Scientist: A tyrosine sits on a helix of the bacterial Clp protease adapter ClpS, just past a loop of aspartates. How does this antibody Fv meet it?

The target sequence is MATETVIRPEIEQQESTGESREPLFHLILLDDDEHTYQYVVVMLNRIFGYSPEKGFAIACMVDSQGQAIVMTGPKEQVLEKQRAIHSFGADPWMPTSKGSMTAIIEPAG

The starting Fv is VH: QVQLVQSGAEVKKPGSSVKVSCKASGGTFTDYDIHWVRQAPGQGLEWIGRIFPFIDITNYNQKFKGRATITADKSTSTAYMELSSLRSEDTAVYYCARRRGVLRSREYYWGQGTLVTVSS VL: QIQLTQSPSSLSASVGDRVTITCSASSSLSRIYWYQQKPGKAPKAWIYYTSNLQSGVPSRFSGSGSGTDYTLTISSLQPEDFATYYCQQMTSLPVTFGGGTKVEIK

Here is the predicted structure of the unmutated complex.
């Protein structure tokens, strides 16, 4: 369970342990009917540096479960990666794809 | 149209190997996740494993680990399943099944099946 | 590995009867798939993602369920529905199937 931040990141710069109390968030990739497994593998490699094996496992999880956590981390890092997912573009392997996949953010606690 | 055509029936002796082929037509071969499933006479379905040719990843049912080898030849759009050290209980119809590697895929296609009979 | 237990293993019913087949999982699933298999033929995809009918499947078929308990229902059994029905999960590897339910028409 992620600990709720009882001290803020700017206070944490003044404290040696503040990073461990920073609230964490899940970045959650949602399924859709516009993207291929190839797209997910390539996209996750480009944005997160994940191996093809990890990207494929995530694609399978998104497909079989409707969503998958692709990272957990501080809010600003998660927001940065969410923007990257949302700007990645349409799937070149799927002519009906109109744009990027969707990711949402939820507190990790 | 999507079709999966499997190689013909085989009769094998215990201890030998069999290699079943599954030729796909329709669509781009690397877009598909290819599974192998068997069915012993009068029994249910048993998953052997799968391959996703785009990145050449395989997964196997632990029951067949060390005996089953699943491969794909992209140039001929053909998947293969080889089962070694055959026993009489390996007598079954072996199916390949192709699922398009897209999220929320509705495309599930099965080959006609290949009867493998293991007897001395 | 996730075990799927289908019930009943076989049944005999009259044309027009409502038929219900259950599939119980040893742990929670996100989705389940159903296949129809007629004697001597390969299985056919029948229901995907728990409740969605494959193209060409008659509307008398329906699927439902969540967690560990899933059903396939035929609202008014027809002679062409004679077959064995299998449930399948791919939430966790290895992919597993139920033992099958053979439906016979009286």
């Amino acid at each position: 369970m992620a600990t709720e931040t009882v001290i803020r990141p700017e206070i944490e710069q003044q404290e040696s342990t503040g990073e461990s109390r920073e609230p964490l968030f899940h970045l959650i990739l949602l399924d859709d009917d516009e993207h291929t497994y190839q797209y997910v593998v390539v996209m996750l490699n480009r944005i997160f540096g994940y191996s093809p094996e990890k990207g494929f496992a995530i694609a399978c999880m998104v497909d079989s479960q409707g969503q998958a956590i692709v990272m957990t981390g501080p809010k600003e890092q998660v927001l940065e990666k969410q923007r990257a997912i949302h700007s990645f573009g349409a799937d070149p392997w799927m002519p009906t794809s109109k744009g990027s996949m969707t990711a949402i953010i939820e507190p990790a606690g | 149209q999507v079709q999966l055509v499997q190689s013909g029936a085989e009769v094998k002796k215990p201890g030998s190997s069999v290699k079943v082929s599954c030729k796909a037509s329709g669509g781009t071969f690397t877009d598909y996740d290819i599974h192998w499933v068997r069915q012993a006479p009068g029994q249910g379905l048993e998953w052997i494993g799968r391959i996703f040719p785009f990145i050449d990843i395989t997964n196997y049912n632990q029951k067949f680990k060390g005996r089953a080898t699943i491969t794909a030849d992209k140039s001929t759009s053909t998947a293969y399943m080889e089962l070694s050290s055959l026993r009489s209980e390996d007598t079954a119809v072996y199916y390949c099944a192709r699922r398009r590697g897209v999220l929320r895929s509705r495309e599930y296609y099965w080959g006609q099946g290949t009867l493998v009979t293991v007897s001395s | 590995q996730i075990q799927l237990t289908q019930s009943p293993s076989s049944l005999s019913a009259s044309v027009g009867d409502r038929v219900t087949i259950t599939c119980s999982a040893s742990s929670s699933l996100s989705r389940i798939y159903w296949y129809q298999q007629k004697p001597g033929k390969a299985p056919k995809a029948w229901i995907y993602y728990t409740s969605n009918l494959q193209s060409g499947v008659p509307s008398r078929f329906s699927g439902s369920g969540s967690g560990t308990d899933y059903t396939l229902t035929i609202s008014s059994l027809q002679p062409e529905d004679f077959a064995t029905y299998y449930c399948q999960q791919m939430t966790s590897l290895p992919v597993t199937f139920g033992g099958g339910t053979k439906v016979e028409i009286k």

Colleague: Numbering each chain sequentially, that is target Tyr37, contacted by heavy-chain CDR-H2 and CDR-H3. The light chain lies around target Asp63. Every structure and outcome here is computed, with no experimental confirmation.

Scientist: With that design as the template, what does heavy-chain phenylalanine 54 to asparagine do in CDR-H2?

Colleague: It is predicted to weaken binding greatly. Phe54 rests against target Gln38 and Trp93, whereas the asparagine candidate cannot be placed reliably. A small polar group probably cannot substitute for the ring.

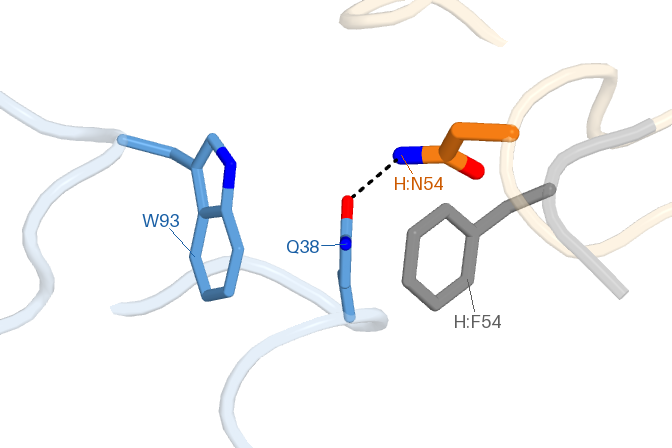
Heavy-chain phenylalanine 54 to asparagine, with the old side chain gray, the new one orange, and target Gln38 and Trp93 blue. Only one of the repeated predictions is pictured each time, with dashes for its possible hydrogen bonds; a bond that most other predictions lack is treated as absent in the text.

Scientist: What about heavy-chain valine 102 to threonine with light-chain arginine 31 to isoleucine?

Colleague: Together they are expected to reduce affinity sharply. In CDR-H3, position 102 trades target Thr36 for Asp33 and Met94. In CDR-L1, position 31 loses its salt bridge to target Asp31 and hydrogen bond to the Asp63 backbone. Heavy-chain Gly101 also loses its backbone bond to target Tyr37. Neither replacement can be blamed alone.

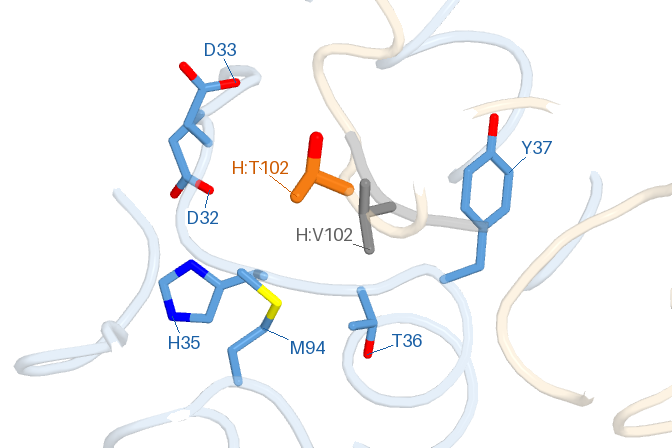
Heavy-chain valine 102 to threonine, with target Asp33, Thr36 and Met94.

Scientist: And light-chain arginine 31 to alanine by itself?

Colleague: That is predicted to diminish binding. Alanine makes no lasting contact, and light-chain Tyr49 loses a hydrogen bond to target Asp63. This acidic patch seems to suit a long, positive side chain.

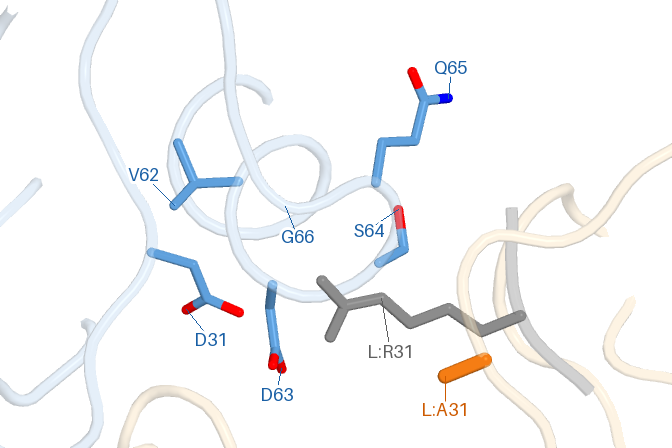
Light-chain arginine 31 to alanine, with target Asp31, Asp63 and Ser64.

Scientist: How does heavy-chain phenylalanine 52 to methionine fare?

Colleague: Predicted binding weakens greatly. The CDR-H2 ring touches target Tyr37, Gln38 and Phe56, while methionine keeps only Phe56. A flexible chain probably fits this aromatic surface less well.

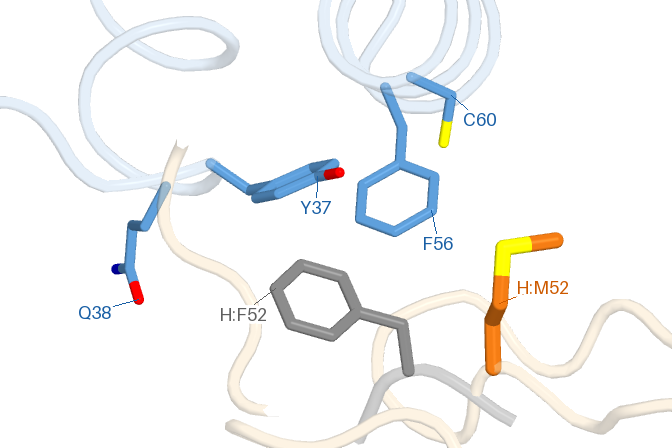
Heavy-chain phenylalanine 52 to methionine, with target Tyr37, Gln38 and Phe56.

Scientist: What happens with heavy-chain glycine 101 to isoleucine?

Colleague: Expected affinity falls steeply. Isoleucine keeps the backbone hydrogen bond to target Tyr37 and adds packing there, while heavy-chain Leu103 exchanges target Asp32 for Met101. The contacts don't clearly explain the drop, though a branched side chain may strain the loop.

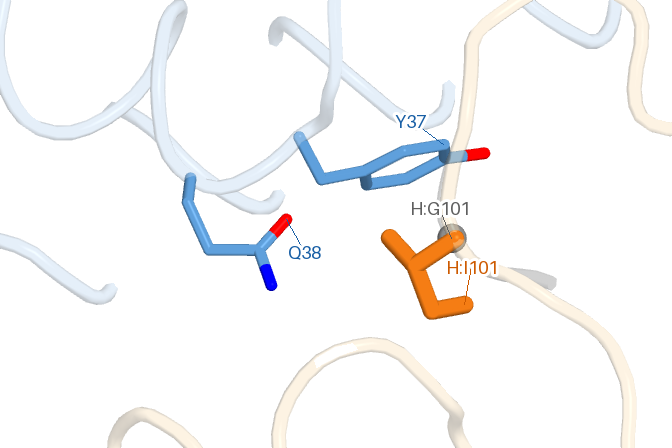
Heavy-chain glycine 101 to isoleucine, with target Tyr37 and Gln38.

Scientist: And heavy-chain arginine 99 to histidine, also in CDR-H3?

Colleague: It is predicted to weaken binding. Arginine hydrogen-bonds to target Tyr37 and forms a salt bridge with Asp63. Histidine, shorter and mostly neutral, only grazes them.

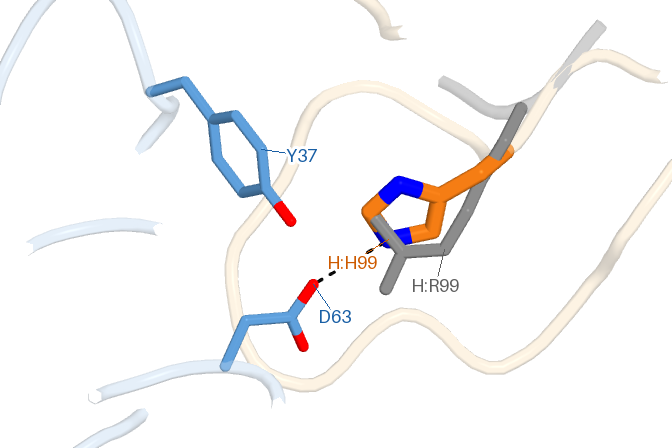
Heavy-chain arginine 99 to histidine, with target Tyr37 and Asp63.

Scientist: What about heavy-chain isoleucine 57 to lysine, in CDR-H2?

Colleague: This replacement is expected to reduce affinity. Isoleucine lies against target Glu53 and Phe56. Lysine retains only Phe56 and forms no salt bridge with the glutamate, so nonpolar packing appears more useful here.

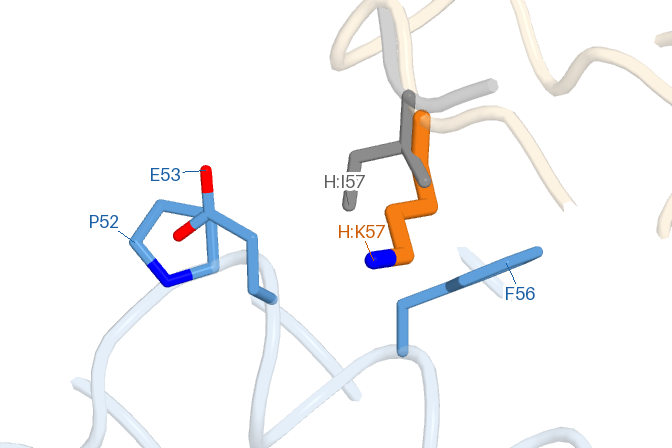
Heavy-chain isoleucine 57 to lysine, with target Glu53 and Phe56.

Scientist: And heavy-chain arginine 99 to asparagine?

Colleague: Binding is predicted to diminish. Asparagine holds neither target Tyr37 nor Asp63. Like histidine, it probably lacks the necessary reach and charge. The starting design is still the template.

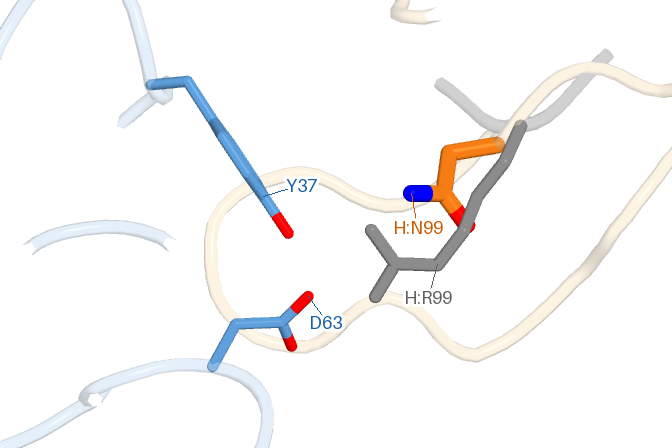
Heavy-chain arginine 99 to asparagine, with target Tyr37 and Asp63.

Scientist: What does heavy-chain phenylalanine 54 to tryptophan do?

Colleague: It is predicted to strengthen binding, and this candidate becomes the template. The larger ring keeps target Gln38 and exchanges Trp93 for Tyr37, Val41 and Phe56. Alongside the asparagine result, that suggests a preference for broad aromatic surface.

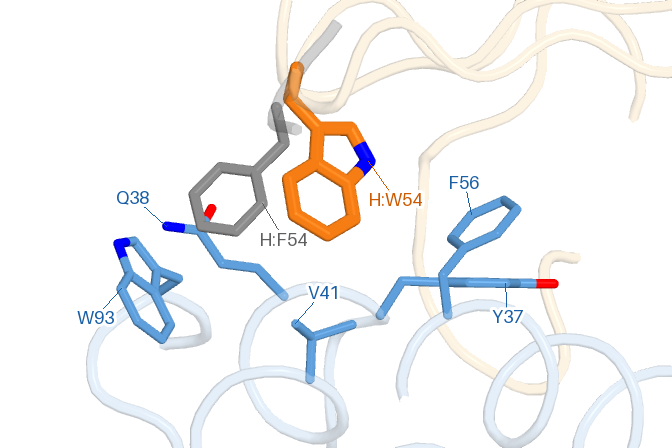
Heavy-chain phenylalanine 54 to tryptophan, with target Tyr37, Gln38, Val41, Phe56 and Trp93.

Scientist: How about heavy-chain arginine 100 to histidine?

Colleague: A large reduction in affinity is expected. In the template, this CDR-H3 arginine hydrogen-bonds to the backbone of target Trp93. Histidine has no stable contact, perhaps being too short, and heavy-chain Leu103 moves off target Val62 and Asp63.

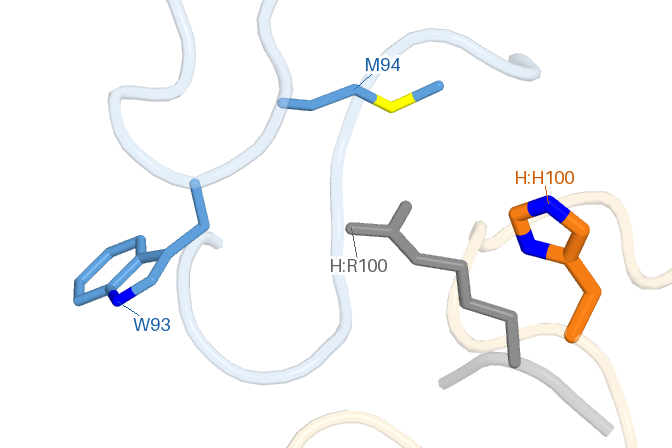
Heavy-chain arginine 100 to histidine, with target Trp93 and Met94.

Scientist: And heavy-chain leucine 103 to histidine?

Colleague: That is predicted to diminish binding severely. Leucine nestles against target His35, Val62 and Asp63, with a backbone hydrogen bond to His35. Histidine instead meets target Asp33 and Met94, suggesting that a polar ring fits leucine's place poorly.

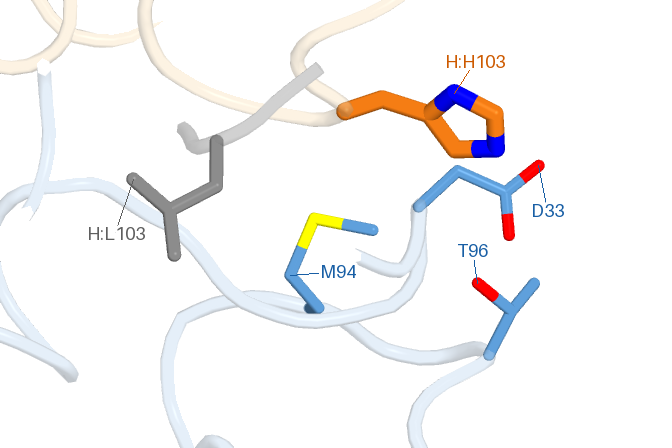
Heavy-chain leucine 103 to histidine, with target Asp33 and Met94 and the old binder overlaid on the new pose.

Scientist: What about heavy-chain phenylalanine 52 to isoleucine plus heavy-chain isoleucine 55 to tryptophan?

Colleague: The pair is predicted to weaken binding greatly. In the template, Phe52 contacts target Tyr37 and Phe56, and Ile55 contacts target Pro52 and Phe56. This candidate's placement is too uncertain to read new contacts, and the replacements' effects can't be separated.

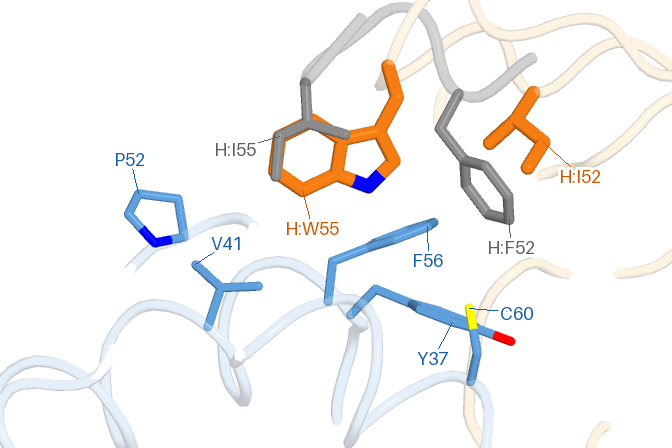
Heavy-chain phenylalanine 52 to isoleucine and isoleucine 55 to tryptophan, with target Tyr37, Pro52 and Phe56.

Scientist: And heavy-chain glycine 101 to alanine plus heavy-chain valine 102 to lysine?

Colleague: They are expected to enhance affinity, and both enter the template. Alanine preserves the backbone bond to target Tyr37. Lysine keeps valine's contact with target Thr36, adding Met94 and a salt bridge to Asp33. Charge pairing plausibly helps, and alanine may fit where isoleucine is too bulky, but neither is tested alone.

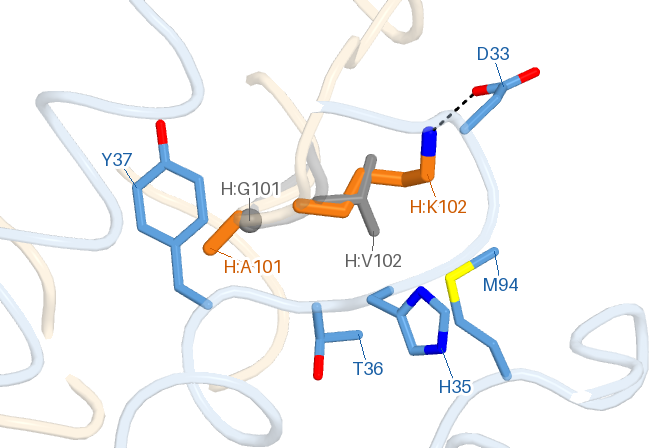
Heavy-chain glycine 101 to alanine and valine 102 to lysine, with target Asp33, Thr36, Tyr37 and Met94.

Scientist: What does light-chain methionine 90 to arginine do in CDR-L3?

Colleague: It is predicted to boost binding and joins the template. Either residue merely brushes target Ser64, so local contacts don't explain the gain. Elsewhere, heavy-chain Arg50, Trp54 and Leu103 pick up target Phe56, Trp93 and Asp31 respectively, while light-chain Ser30 and Tyr49 lose hydrogen bonds.

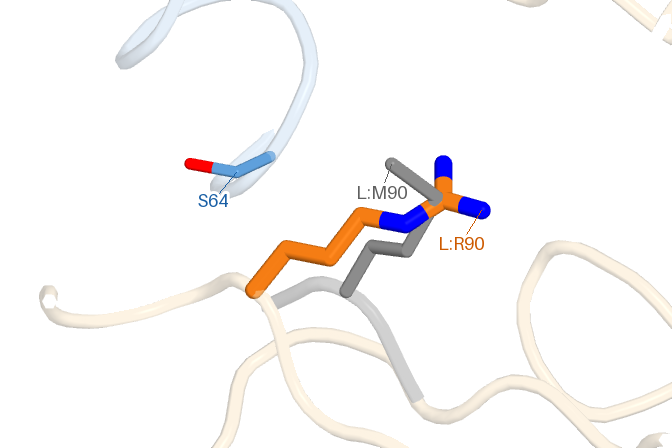
Light-chain methionine 90 to arginine, with target Ser64.

Scientist: And light-chain arginine 90 to lysine?

Colleague: Predicted binding is essentially unchanged, so arginine stays. Lysine also just skims target Ser64. Their shared positive charge may suit this acidic site from a distance.

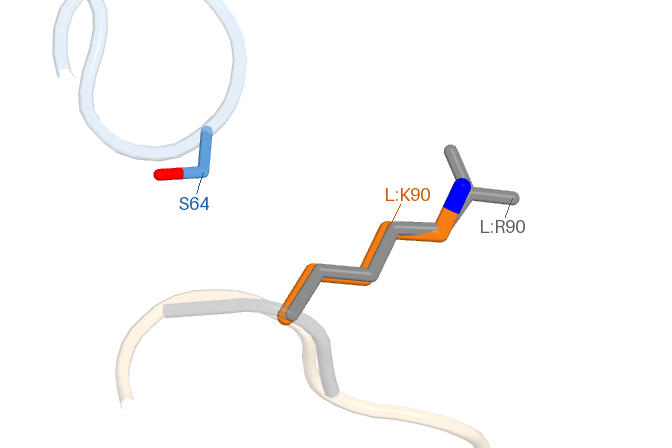
Light-chain arginine 90 to lysine, with target Ser64.

Scientist: What about heavy-chain leucine 103 to histidine with light-chain serine 30 to histidine?

Colleague: These are expected to reduce affinity sharply. Light-chain position 30 still contacts target Gln65, but heavy-chain position 103 loses its packing and backbone bond, scarcely reaching target Asp33. Since that heavy-chain replacement also fares badly alone, it is the likelier cause.

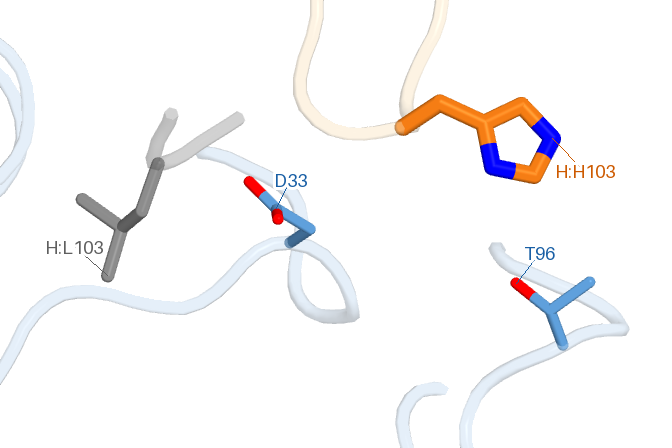
Heavy-chain leucine 103 to histidine, with target Asp33 and Thr96 and the old binder overlaid on the new pose.

Scientist: And heavy-chain leucine 103 to lysine?

Colleague: It is predicted to weaken binding greatly. Lysine gives up leucine's contacts for a glancing touch on target Asp33, the antibody shifts, and heavy-chain Arg99 loses its hydrogen bond to target Tyr37. Despite the surrounding aspartates, this position apparently needs a nonpolar side chain.

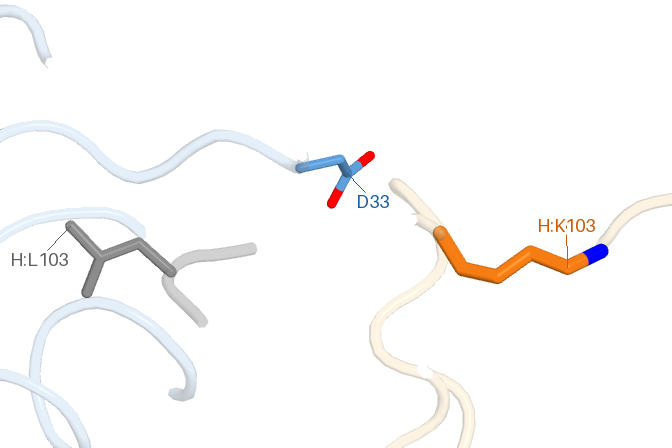
Heavy-chain leucine 103 to lysine, with target Asp33 and the old binder overlaid on the new pose.

Scientist: Which candidate is best overall?

Colleague: The one carrying heavy-chain Trp54, Ala101 and Lys102 with light-chain Arg90. It is predicted to bind far more strongly than the starting design, with a confidently modelled interface.

Its sequence is VH: QVQLVQSGAEVKKPGSSVKVSCKASGGTFTDYDIHWVRQAPGQGLEWIGRIFPWIDITNYNQKFKGRATITADKSTSTAYMELSSLRSEDTAVYYCARRRAKLRSREYYWGQGTLVTVSS VL: QIQLTQSPSSLSASVGDRVTITCSASSSLSRIYWYQQKPGKAPKAWIYYTSNLQSGVPSRFSGSGSGTDYTLTISSLQPEDFATYYCQQRTSLPVTFGGGTKVEIK

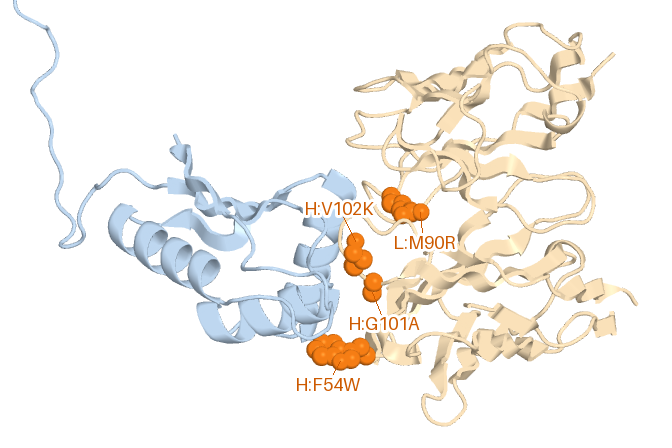
The whole final complex, with the target pale blue, the binder pale orange and side chains that differ from the start as orange spheres.

Scientist: So what does this target want from a binder?

Colleague: Along the helices bearing target Tyr37 and Phe56, the predictions favor aromatic and nonpolar packing from heavy-chain Phe52, Trp54 and Ile57. In CDR-H3, they favor a small residue at 101 and leucine at 103, both hydrogen-bonding to the target backbone.

Around that core, they favor long, positive side chains: heavy-chain Arg99 for target Asp63, heavy-chain Arg100 for the target Trp93 backbone, and light-chain Arg31 for target Asp31. Heavy-chain Lys102, facing target Asp33, is favored in combination with heavy-chain Ala101, and light-chain position 90 takes arginine or lysine about equally well.

They argue against shortening those contacting arginines and, in the heavy chain, against removing the rings at 52 and 54, adding branched bulk at 101, or putting lysine at 57 or a polar side chain at 103, even with acidic target residues nearby.